# Shaping a minibinder against a bacterial DUF6036 protein

Our target is a bacterial DUF6036 domain-containing protein, or possibly one domain of it.

Target sequence: MQNLKELLRTLLEHEIDFVLIGGFAAVVHGTTLVTQDLDICAAITEEQVSKLRKALKDLHPRHRMNPNAKHSFLEYPEVIKGINNIYLETDLGILDILSQSKPAGSFDEIKSRALEVSLYGYKCRVISIEDLIQIKKSMKRPKDLQAVEELKIIQQFSKKK

The site includes a hydrophobic patch at Phe24, Val27 and Val28, with Lys5 and a loop around Thr32 nearby. It also takes in a strand from Val117 toward Tyr120 and a helix running from Gln146 through Phe157.

We start with a 63-residue, three-helix binder: NEEEEEGKKLAKRLIKKLGLTPKQLLKKVSRNVRYFEEIDIDMEIFERFRRFRTAVRKIAKEQ

Here is the predicted structure of the unmutated complex.
């Protein structure tokens, strides 16, 4: 968790175009979740990957999933076209990058509904509570369904008061 | 005050739904307040969580 704060700061400093999602976004919305990963939604294009490689160059980013598991993100994959998700381990923690998230849709759709908050003096987009609830519902794991109930309670208190 | 009462209601719902003790909830909320301070989050968001922590703390003292 402590290292995830610096990882997030690094992405903001390098002006990566992303929306904060997953457990850290849930914490911003007020949940009691504990998260070990930094999850973001971002377009996976050659331009974005180039920016990500520059931002992460000193953090030894390595793939966690096949086909490139344990290989450096700075060199692999060589071909970006057709890649929808990137799962990395870095010196500051786990960074997962998704270009879309069903049922919430594409990066552009999630971004259009995102809220903006200030973090480290930078503007940061955070997935809407509505989209986060929908994503968690679709995962069907007990911990995700429990998170949905917490988010719904928070949503009720925020909306009417 | 009304905001404090709303915070206590939210806390009681979370304690019941999540199967937590008031002290367990206080620990989790306090961790989040510290994170929000360290990342220099919007002051309005930070103060909302600080006030919620106060409501949780009061419930924990009543137990």
């Amino acid at each position: 968790m402590q290292n995830l704060k610096e990882l997030l700061r690094t992405l903001l400093e390098h002006e990566i175009d992303f929306v904060l999602i997953g457990g850290f976004a849930a914490v911003v919305h007020g949940t009691t979740l504990v998260t070990q990963d930094l999850d973001i939604c971002a377009a996976i294009t050659e331009e974005q990957v180039s920016k990500l490689r520059k931002a992460l160059k000193d953090l030894h980013p390595r793939h966690r999933m096949n086909p490139n598991a344990k290989h450096s993100f700075l060199e692999y994959p060589e071909v970006i076209k057709g890649i929808n998700n990137i799962y990395l381990e870095t010196d500051l923690g786990i960074l997962d990058i998704l270009s879309q998230s069903k049922p919430a849709g594409s990066f552009d759709e999630i971004k259009s509904r995102a809220l903006e908050v200030s973090l480290y003096g930078y503007k940061c987009r955070v997935i809407s509570i509505e989209d986060l609830i929908q994503i968690k519902k679709s995962m069907k794991r007990p911990k995700d369904l429990q998170a949905v109930e917490e988010l719904k309670i928070i949503q009720q208190f925020s909306k009417k008061k | 005050n009304e905001e404090e009462e709303e915070g206590k209601k939210l806390a009681k719902r979370l304690i019941k739904k999540l199967g937590l003790t008031p002290k367990q909830l206080l620990k989790k909320v306090s961790r989040n307040v510290r994170y929000f301070e360290e990342i220099d989050i919007d002051m309005e968001i930070f103060e909302r969580f600080r006030r919620f922590r106060t409501a949780v703390r009061k419930i924990a003292k009543e137990q």

All structures and outcomes here are computed, so experiments might tell a different story. Each candidate is built on the best so far, the working design, and compared with it. Replacements are always in the binder, and the residues they contact belong to the target.

## 1. Position 28

We begin in helix 2 with lysine 28 to histidine, where the lysine rests against Thr32. The replacement is predicted to be neutral. Histidine keeps that contact, apparently adding nothing, so lysine stays.

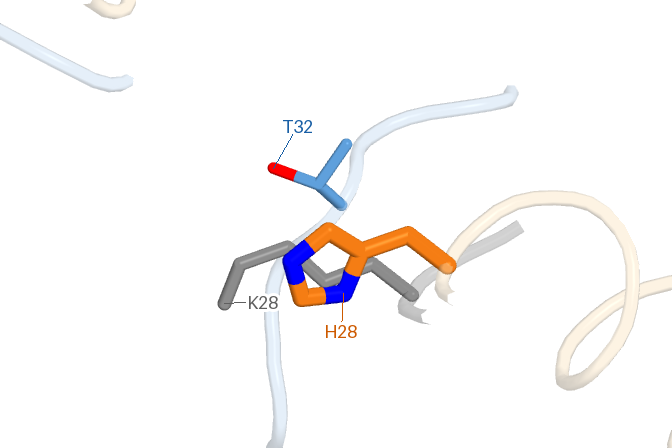
Lysine 28 to histidine beside Thr32, with the old side chain gray, the new one orange and the target blue. Only one of the repeated predictions is pictured each time, with dashes for its possible hydrogen bonds; a bond that most other predictions lack is treated as absent in the text.

## 2. Positions 32 and 49

Next come asparagine 32 to leucine and phenylalanine 49 to methionine. The asparagine hydrogen-bonds to the Thr31 backbone, and the phenylalanine lies against Gly30.

This candidate outperforms the working design in silico, and both replacements carry forward. Leucine now covers Gly30, methionine only grazes it, and the binder's Tyr35 gains contact with Val27. Nonpolar packing may suit this loop, though the pair shares the credit.

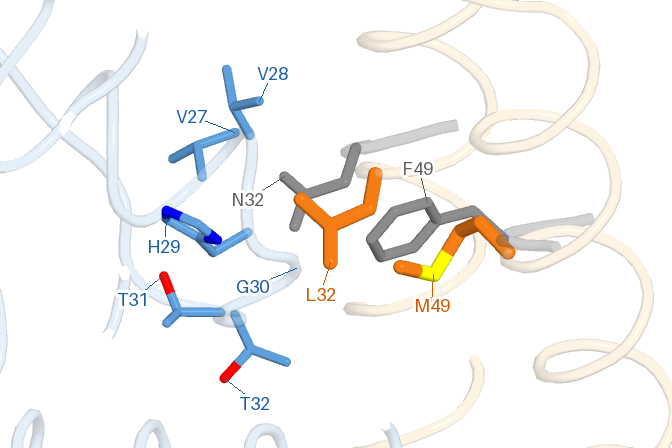
Asparagine 32 to leucine and phenylalanine 49 to methionine, near Gly30, Thr31 and Thr32.

## 3. Positions 6 and 35

Now take glutamate 6 to leucine and tyrosine 35 to tryptophan. The glutamate brushes Phe157, while the tyrosine meets Lys5, Phe24 and Val27.

The modelled interaction is essentially unchanged, and neither is kept. Leucine engages Phe157 and Lys160, and tryptophan adds Met1, but the binder's Glu38 loses its packing against Lys5. Touching more of the target need not help.

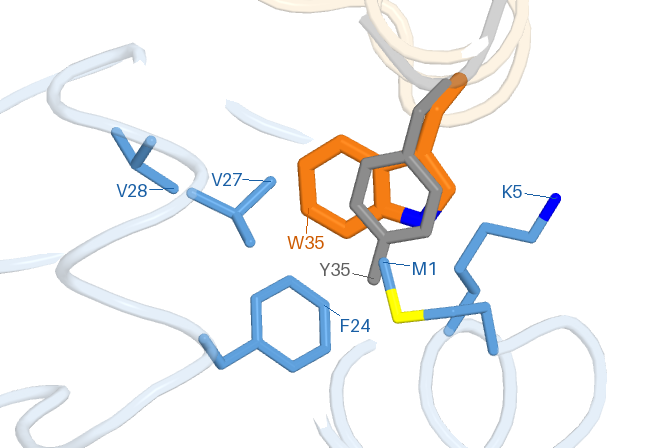
Tyrosine 35 to tryptophan, with Met1, Lys5, Phe24 and Val27.

## 4. Positions 10, 35 and 38

Here we combine leucine 10 to histidine, tyrosine 35 to leucine and glutamate 38 to aspartate. The original leucine touches Ile153 and Phe157, the tyrosine spans Lys5, Phe24 and Val27, and the glutamate forms a salt bridge with Lys5.

The modelled interaction gets stronger, so all three enter the working design. Histidine meets Ile154 and Phe157, leucine 35 retains only Lys5, and aspartate preserves the salt bridge. Smaller side chains may let helix 2 settle better, but no single replacement can be credited.

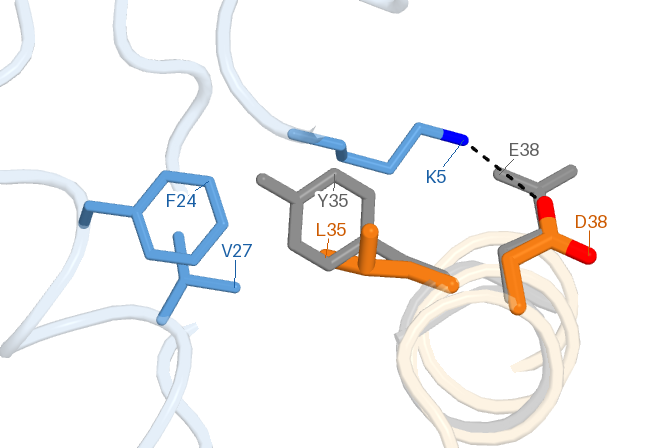
Tyrosine 35 to leucine and glutamate 38 to aspartate, with Lys5, Phe24 and Val27.

## 5. Positions 35, 36 and 42

This candidate carries leucine 35 to phenylalanine, phenylalanine 36 to methionine and aspartate 42 to glycine. The old residues contact Lys5, Val28 and the Val117–Ser118 stretch, respectively, with the aspartate hydrogen-bonding to Ser118 through both backbone and side chain.

Binding is predicted to be greatly impaired, and we move on without them. The new phenylalanine reaches Phe24 and Val27, but methionine only skims Val28, and glycine keeps just the backbone bond. The binder's Ile41 also loses Val117. These losses probably outweigh the gains.

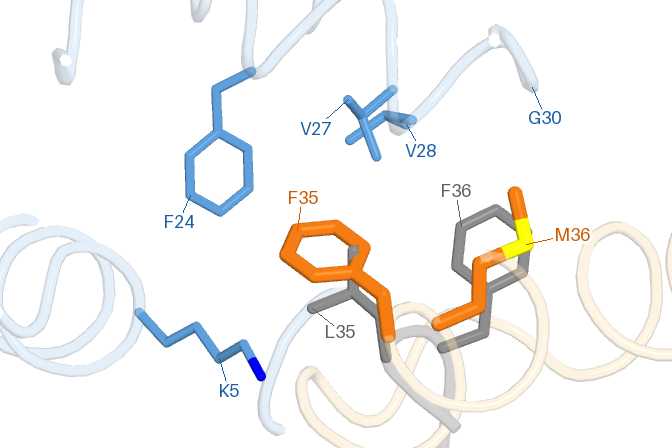
Leucine 35 to phenylalanine and phenylalanine 36 to methionine, near Lys5, Phe24, Val27 and Val28.

## 6. Positions 10, 13 and 40

Consider histidine 10 to leucine, arginine 13 to glutamate and aspartate 40 to glycine. Histidine touches Ile154 and Phe157, arginine touches Phe157, and aspartate lightly borders Ser118 through Gly121.

The set underperforms in silico and is dropped. Leucine lacks the Ile154 contact, glutamate meets Ile153, glycine remains peripheral, and the binder's Lys17 loses its salt bridge to Glu149. An added negative charge may suit this acidic helix poorly, though the other replacements could contribute.

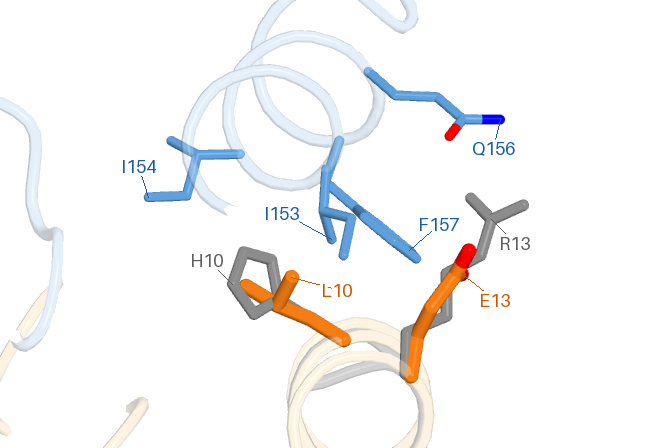
Arginine 13 to glutamate and histidine 10 to leucine, facing Ile153, Ile154 and Phe157.

## 7. Positions 28 and 41

We pair lysine 28 to tyrosine, beside Thr32, with isoleucine 41 to leucine, a loop position that contacts Val117 and Leu119.

The candidate underperforms badly in silico and is set aside. It has no reliable bound arrangement from which to read contacts. Isoleucine's branching may matter against the strand, or the tyrosine may be too bulky.

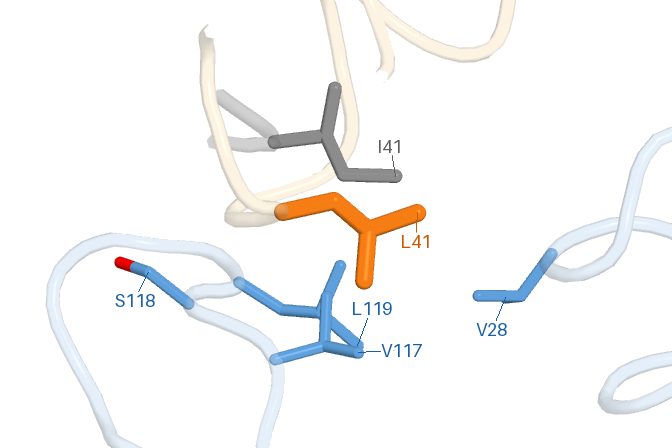
Isoleucine 41 to leucine, overlaid on the earlier pose near Val117 and Leu119.

## 8. Positions 32 and 40

Next are leucine 32 to phenylalanine and aspartate 40 to proline. Leucine currently sits against Thr32, and aspartate skirts Ser118 through Gly121.

Together they are predicted to be strongly deleterious, so neither stays. The binder's placement becomes uncertain. Proline could distort the binder's loop, and the aromatic ring could crowd the target's.

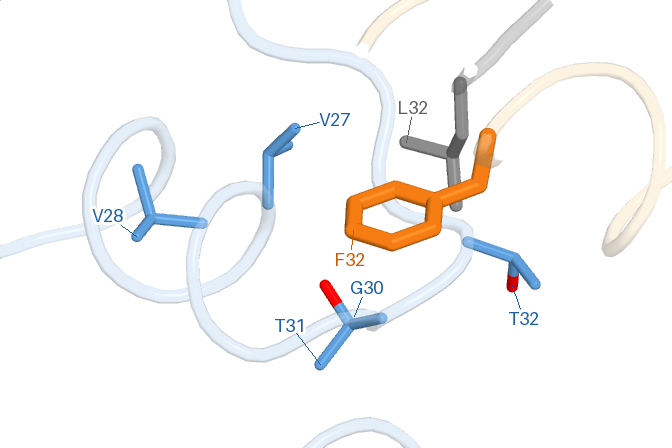
Leucine 32 to phenylalanine, near Val27, Gly30 and Thr32.

## 9. Positions 6, 18 and 28

Now we try glutamate 6 to glutamine, leucine 18 to methionine and lysine 28 to methionine. Glutamate grazes Lys160, leucine grazes Thr32 and Glu150, and lysine contacts Thr32.

The modelled interaction gets weaker, and the working design stands. Glutamine remains marginal, methionine 18 reaches Gln146, and methionine 28 keeps Thr32. The salt bridge from the binder's Lys17 to Glu149 disappears, which may contribute.

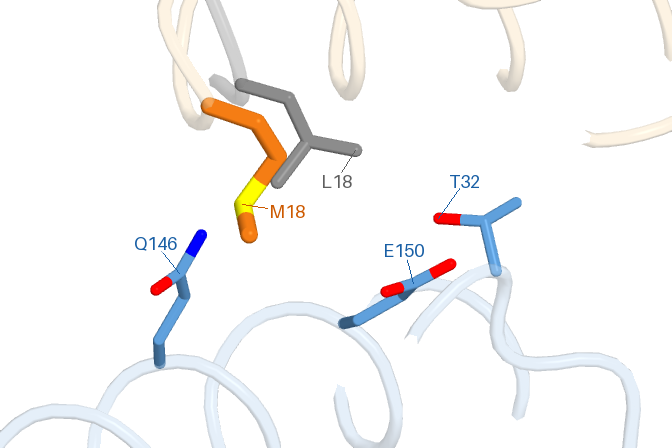
Leucine 18 to methionine, with Thr32, Gln146 and Glu150.

## 10. Position 42

Take aspartate 42 to phenylalanine alone. The aspartate lies along Val117 and Ser118 and hydrogen-bonds to the Ser118 backbone.

This is predicted to impair binding severely, so aspartate stays. No dependable complex emerges. Like the earlier glycine, phenylalanine cannot make the side-chain hydrogen bond, which suggests that this bond helps anchor the loop.

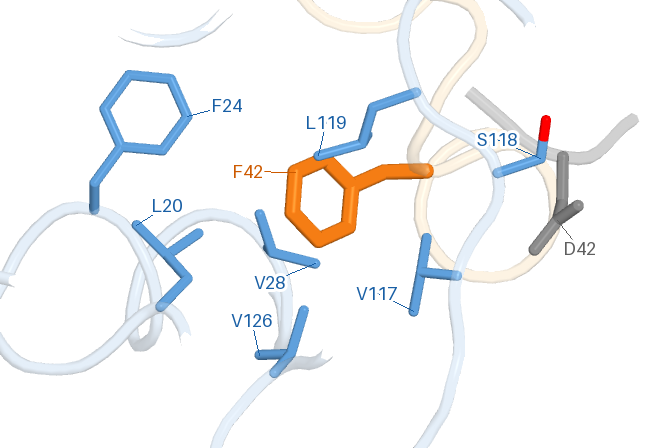
Aspartate 42 to phenylalanine, overlaid on the earlier pose near Val117, Ser118 and Leu119.

## 11. Positions 41 and 42

In the same loop, we make isoleucine 41 to methionine and aspartate 42 to arginine. The old pair covers Val117, Ser118 and Leu119.

The modelled interaction gets much weaker, and both are discarded. The binding geometry is unresolved, but long, flexible side chains plausibly fit the strand poorly, and arginine cannot accept a hydrogen bond as aspartate does.

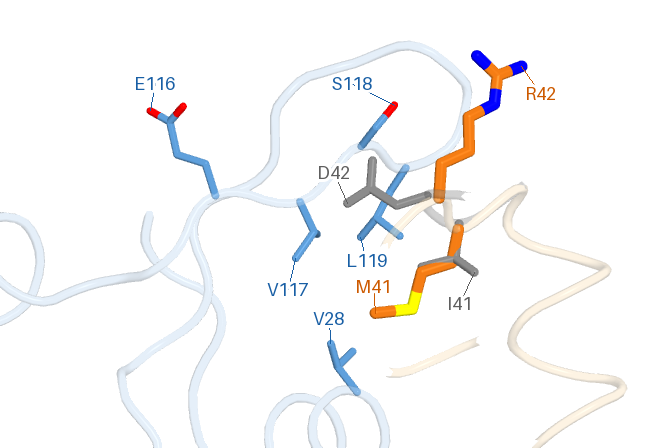
Isoleucine 41 to methionine and aspartate 42 to arginine, near Val117, Ser118 and Leu119.

## 12. Position 40

What about aspartate 40 to threonine? The aspartate makes only glancing contact with Ser118 through Gly121.

The replacement is predicted to be highly deleterious and is not kept. The model cannot place the binder with confidence, and such light contacts hardly explain why. Perhaps aspartate supports a loop shape that branched threonine disfavors.

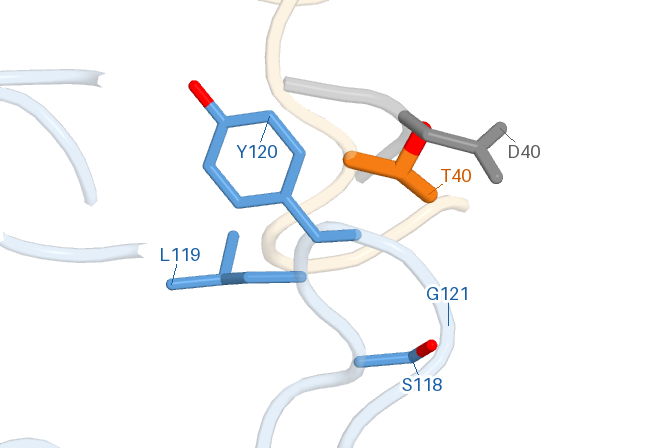
Aspartate 40 to threonine, overlaid on the earlier pose beside Ser118 through Gly121.

## 13. Position 46

In helix 3 we try phenylalanine 46 to tyrosine, at a position with no lasting target contact.

The prediction is neutral, and phenylalanine remains. Tyrosine also stays off the target, so its hydroxyl presumably has little to offer, although the binder's His10 picks up Ile153.

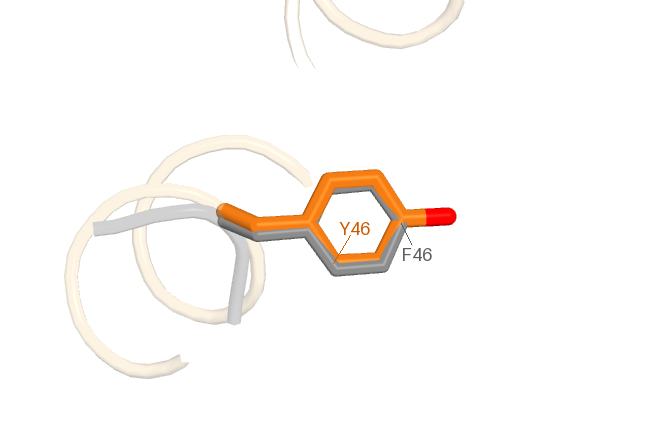
Phenylalanine 46 to tyrosine, with no target residue close enough to draw.

## 14. Positions 38 and 40

Here aspartate 38 to glutamine accompanies aspartate 40 to valine. The former aspartate pairs with Lys5, and the latter borders Ser118 through Gly121.

In silico this candidate underperforms by a wide margin, and both aspartates stay. There is no trustworthy bound structure. Glutamine removes the charge for the salt bridge, and valine is branched like threonine, so either could be responsible.

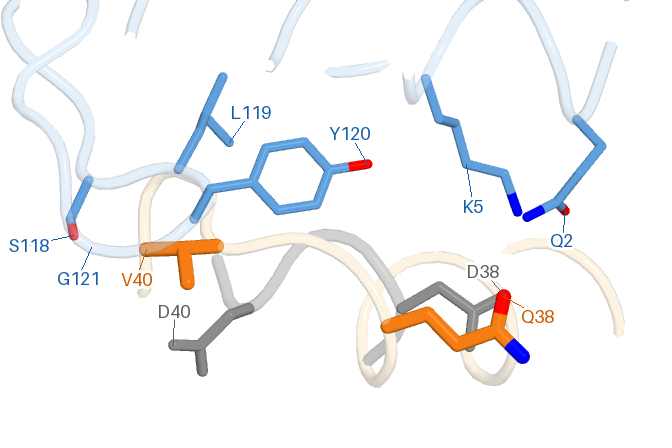
Aspartate 40 to valine and aspartate 38 to glutamine, overlaid on the earlier pose near Lys5 and Tyr120.

## 15. Positions 18 and 39

We now combine leucine 18 to methionine with isoleucine 39 to methionine. Leucine brushes Thr32 and Glu150. Isoleucine contacts Lys5, Leu119 and Tyr120, with a backbone hydrogen bond to Tyr120.

The pair is predicted to improve binding and joins the working design. Methionine 18 reaches Gln146, while methionine 39 extends to Phe24 and keeps Leu119, Tyr120 and the backbone bond. Longer reach may fill space better. Methionine 18 also appeared in candidate 9, so its own contribution is unclear.

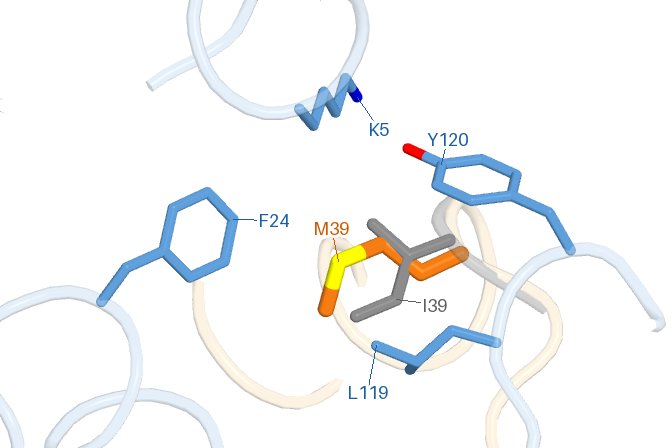
Isoleucine 39 to methionine, among Lys5, Phe24, Leu119 and Tyr120.

## 16. Position 49

Methionine 49 to phenylalanine restores the starting residue, where methionine now lies against Gly30.

The modelled interaction weakens sharply, so methionine stays. Phenylalanine still touches Gly30, but the binder's Arg13 loses Ile153 and its Ile41 loses Val117. The rigid ring may shift how the whole binder sits. Made alone, this replacement shows that the model prefers methionine here.

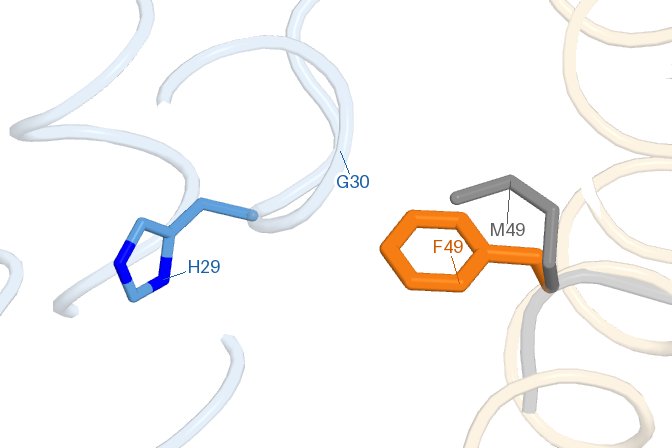
Methionine 49 to phenylalanine, beside His29 and Gly30.

## 17. Positions 28 and 38

Next we take lysine 28 to phenylalanine and aspartate 38 to glutamate. Lysine touches Thr32, and aspartate forms the salt bridge with Lys5.

A large loss of binding is predicted, and neither carries forward. The binder finds no convincing position. Glutamate made that bridge in earlier designs, so suspicion leans toward the bulky ring, without proof.

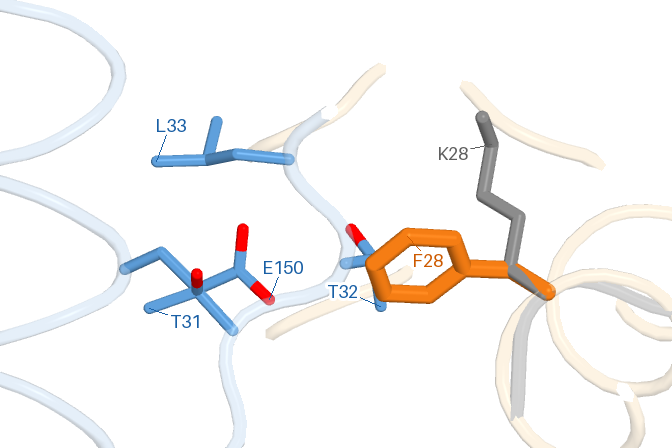
Lysine 28 to phenylalanine, overlaid on the earlier pose near Thr31, Thr32 and Glu150.

## 18. Positions 28 and 32

This candidate has lysine 28 to isoleucine and leucine 32 to tyrosine. Both old residues contact Thr32, and leucine also covers Gly30.

It underperforms markedly in silico and is left behind. Isoleucine keeps Thr32. Tyrosine meets Val27 and Thr32 and hydrogen-bonds to the Leu33 backbone, but gives up Gly30, while the binder's Ile41 loses Val117. As with phenylalanine at 32, a large ring may disturb the fit.

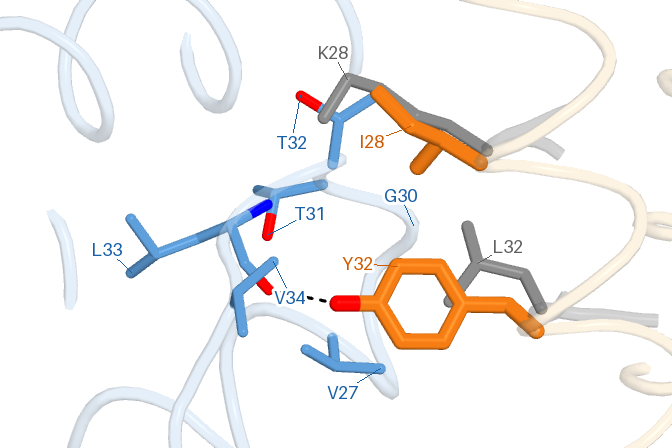
Leucine 32 to tyrosine and lysine 28 to isoleucine, near Val27, Gly30, Thr32 and Leu33.

## 19. Position 13

In helix 1 we make arginine 13 to valine. Arginine contacts Ile153 and hydrogen-bonds to Gln156.

The replacement is predicted to be beneficial, and we keep it. Valine gives up the hydrogen bond but nestles against Ile153 and Phe157. The binder's Met18 gains Glu150, while its His10 loses Ile153. A compact nonpolar group probably suits this hydrophobic patch better than a long charged one.

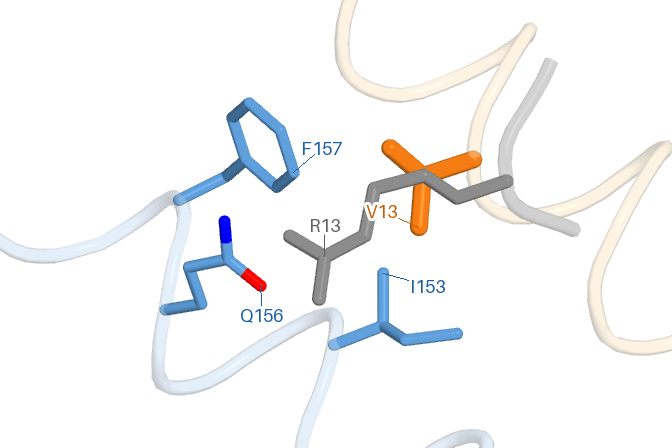
Arginine 13 to valine, with Ile153, Gln156 and Phe157.

## What the target wants

Candidate 19 is the best overall. It far outperforms the starting design in silico, and its interface is predicted with confidence.

Final sequence: NEEEEEGKKHAKVLIKKMGLTPKQLLKKVSRLVRLFEDMDIDMEIFERMRRFRTAVRKIAKEQ

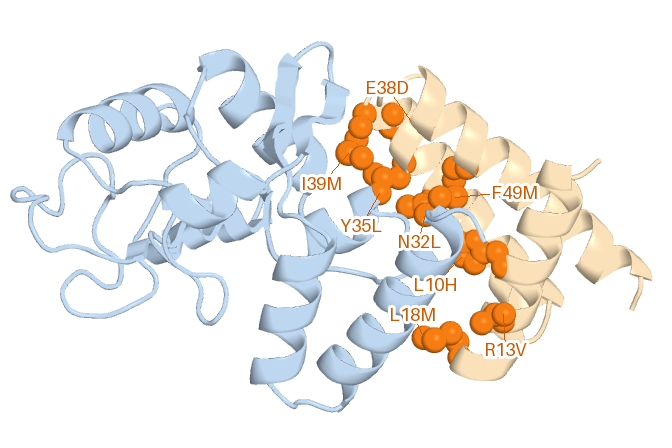
The final complex, with the target pale blue, the binder pale orange and side chains that differ from the start as orange spheres.

On binder helix 1, the predictions favor compact, nonpolar Val13 against the target's Ile153 and Phe157. The binder's His10, Leu14 and Met18 extend coverage along the same target helix.

On helix 2, they favor the binder's Leu32 at the target's Gly30, Phe36 against Val28, and Leu35 with acidic Asp38 at Lys5. The binder's Met39 reaches Phe24 and Leu119 while holding a backbone bond to Tyr120. Most of these choices were tested only in combination.

The binder's loop looks least forgiving. The predictions favor keeping Asp40, probably for shape, Ile41 for hydrophobic contact with the target's Val117 and Leu119, and Asp42 for hydrogen bonding to Ser118. In binder helix 3, Ile45 also contacts the target's Val117, and flexible methionine is preferred at 49.

The predictions argue against phenylalanine at 49 and against disturbing that loop. More tentatively, they discourage phenylalanine or tyrosine at 28 and 32, and an acidic residue at 13.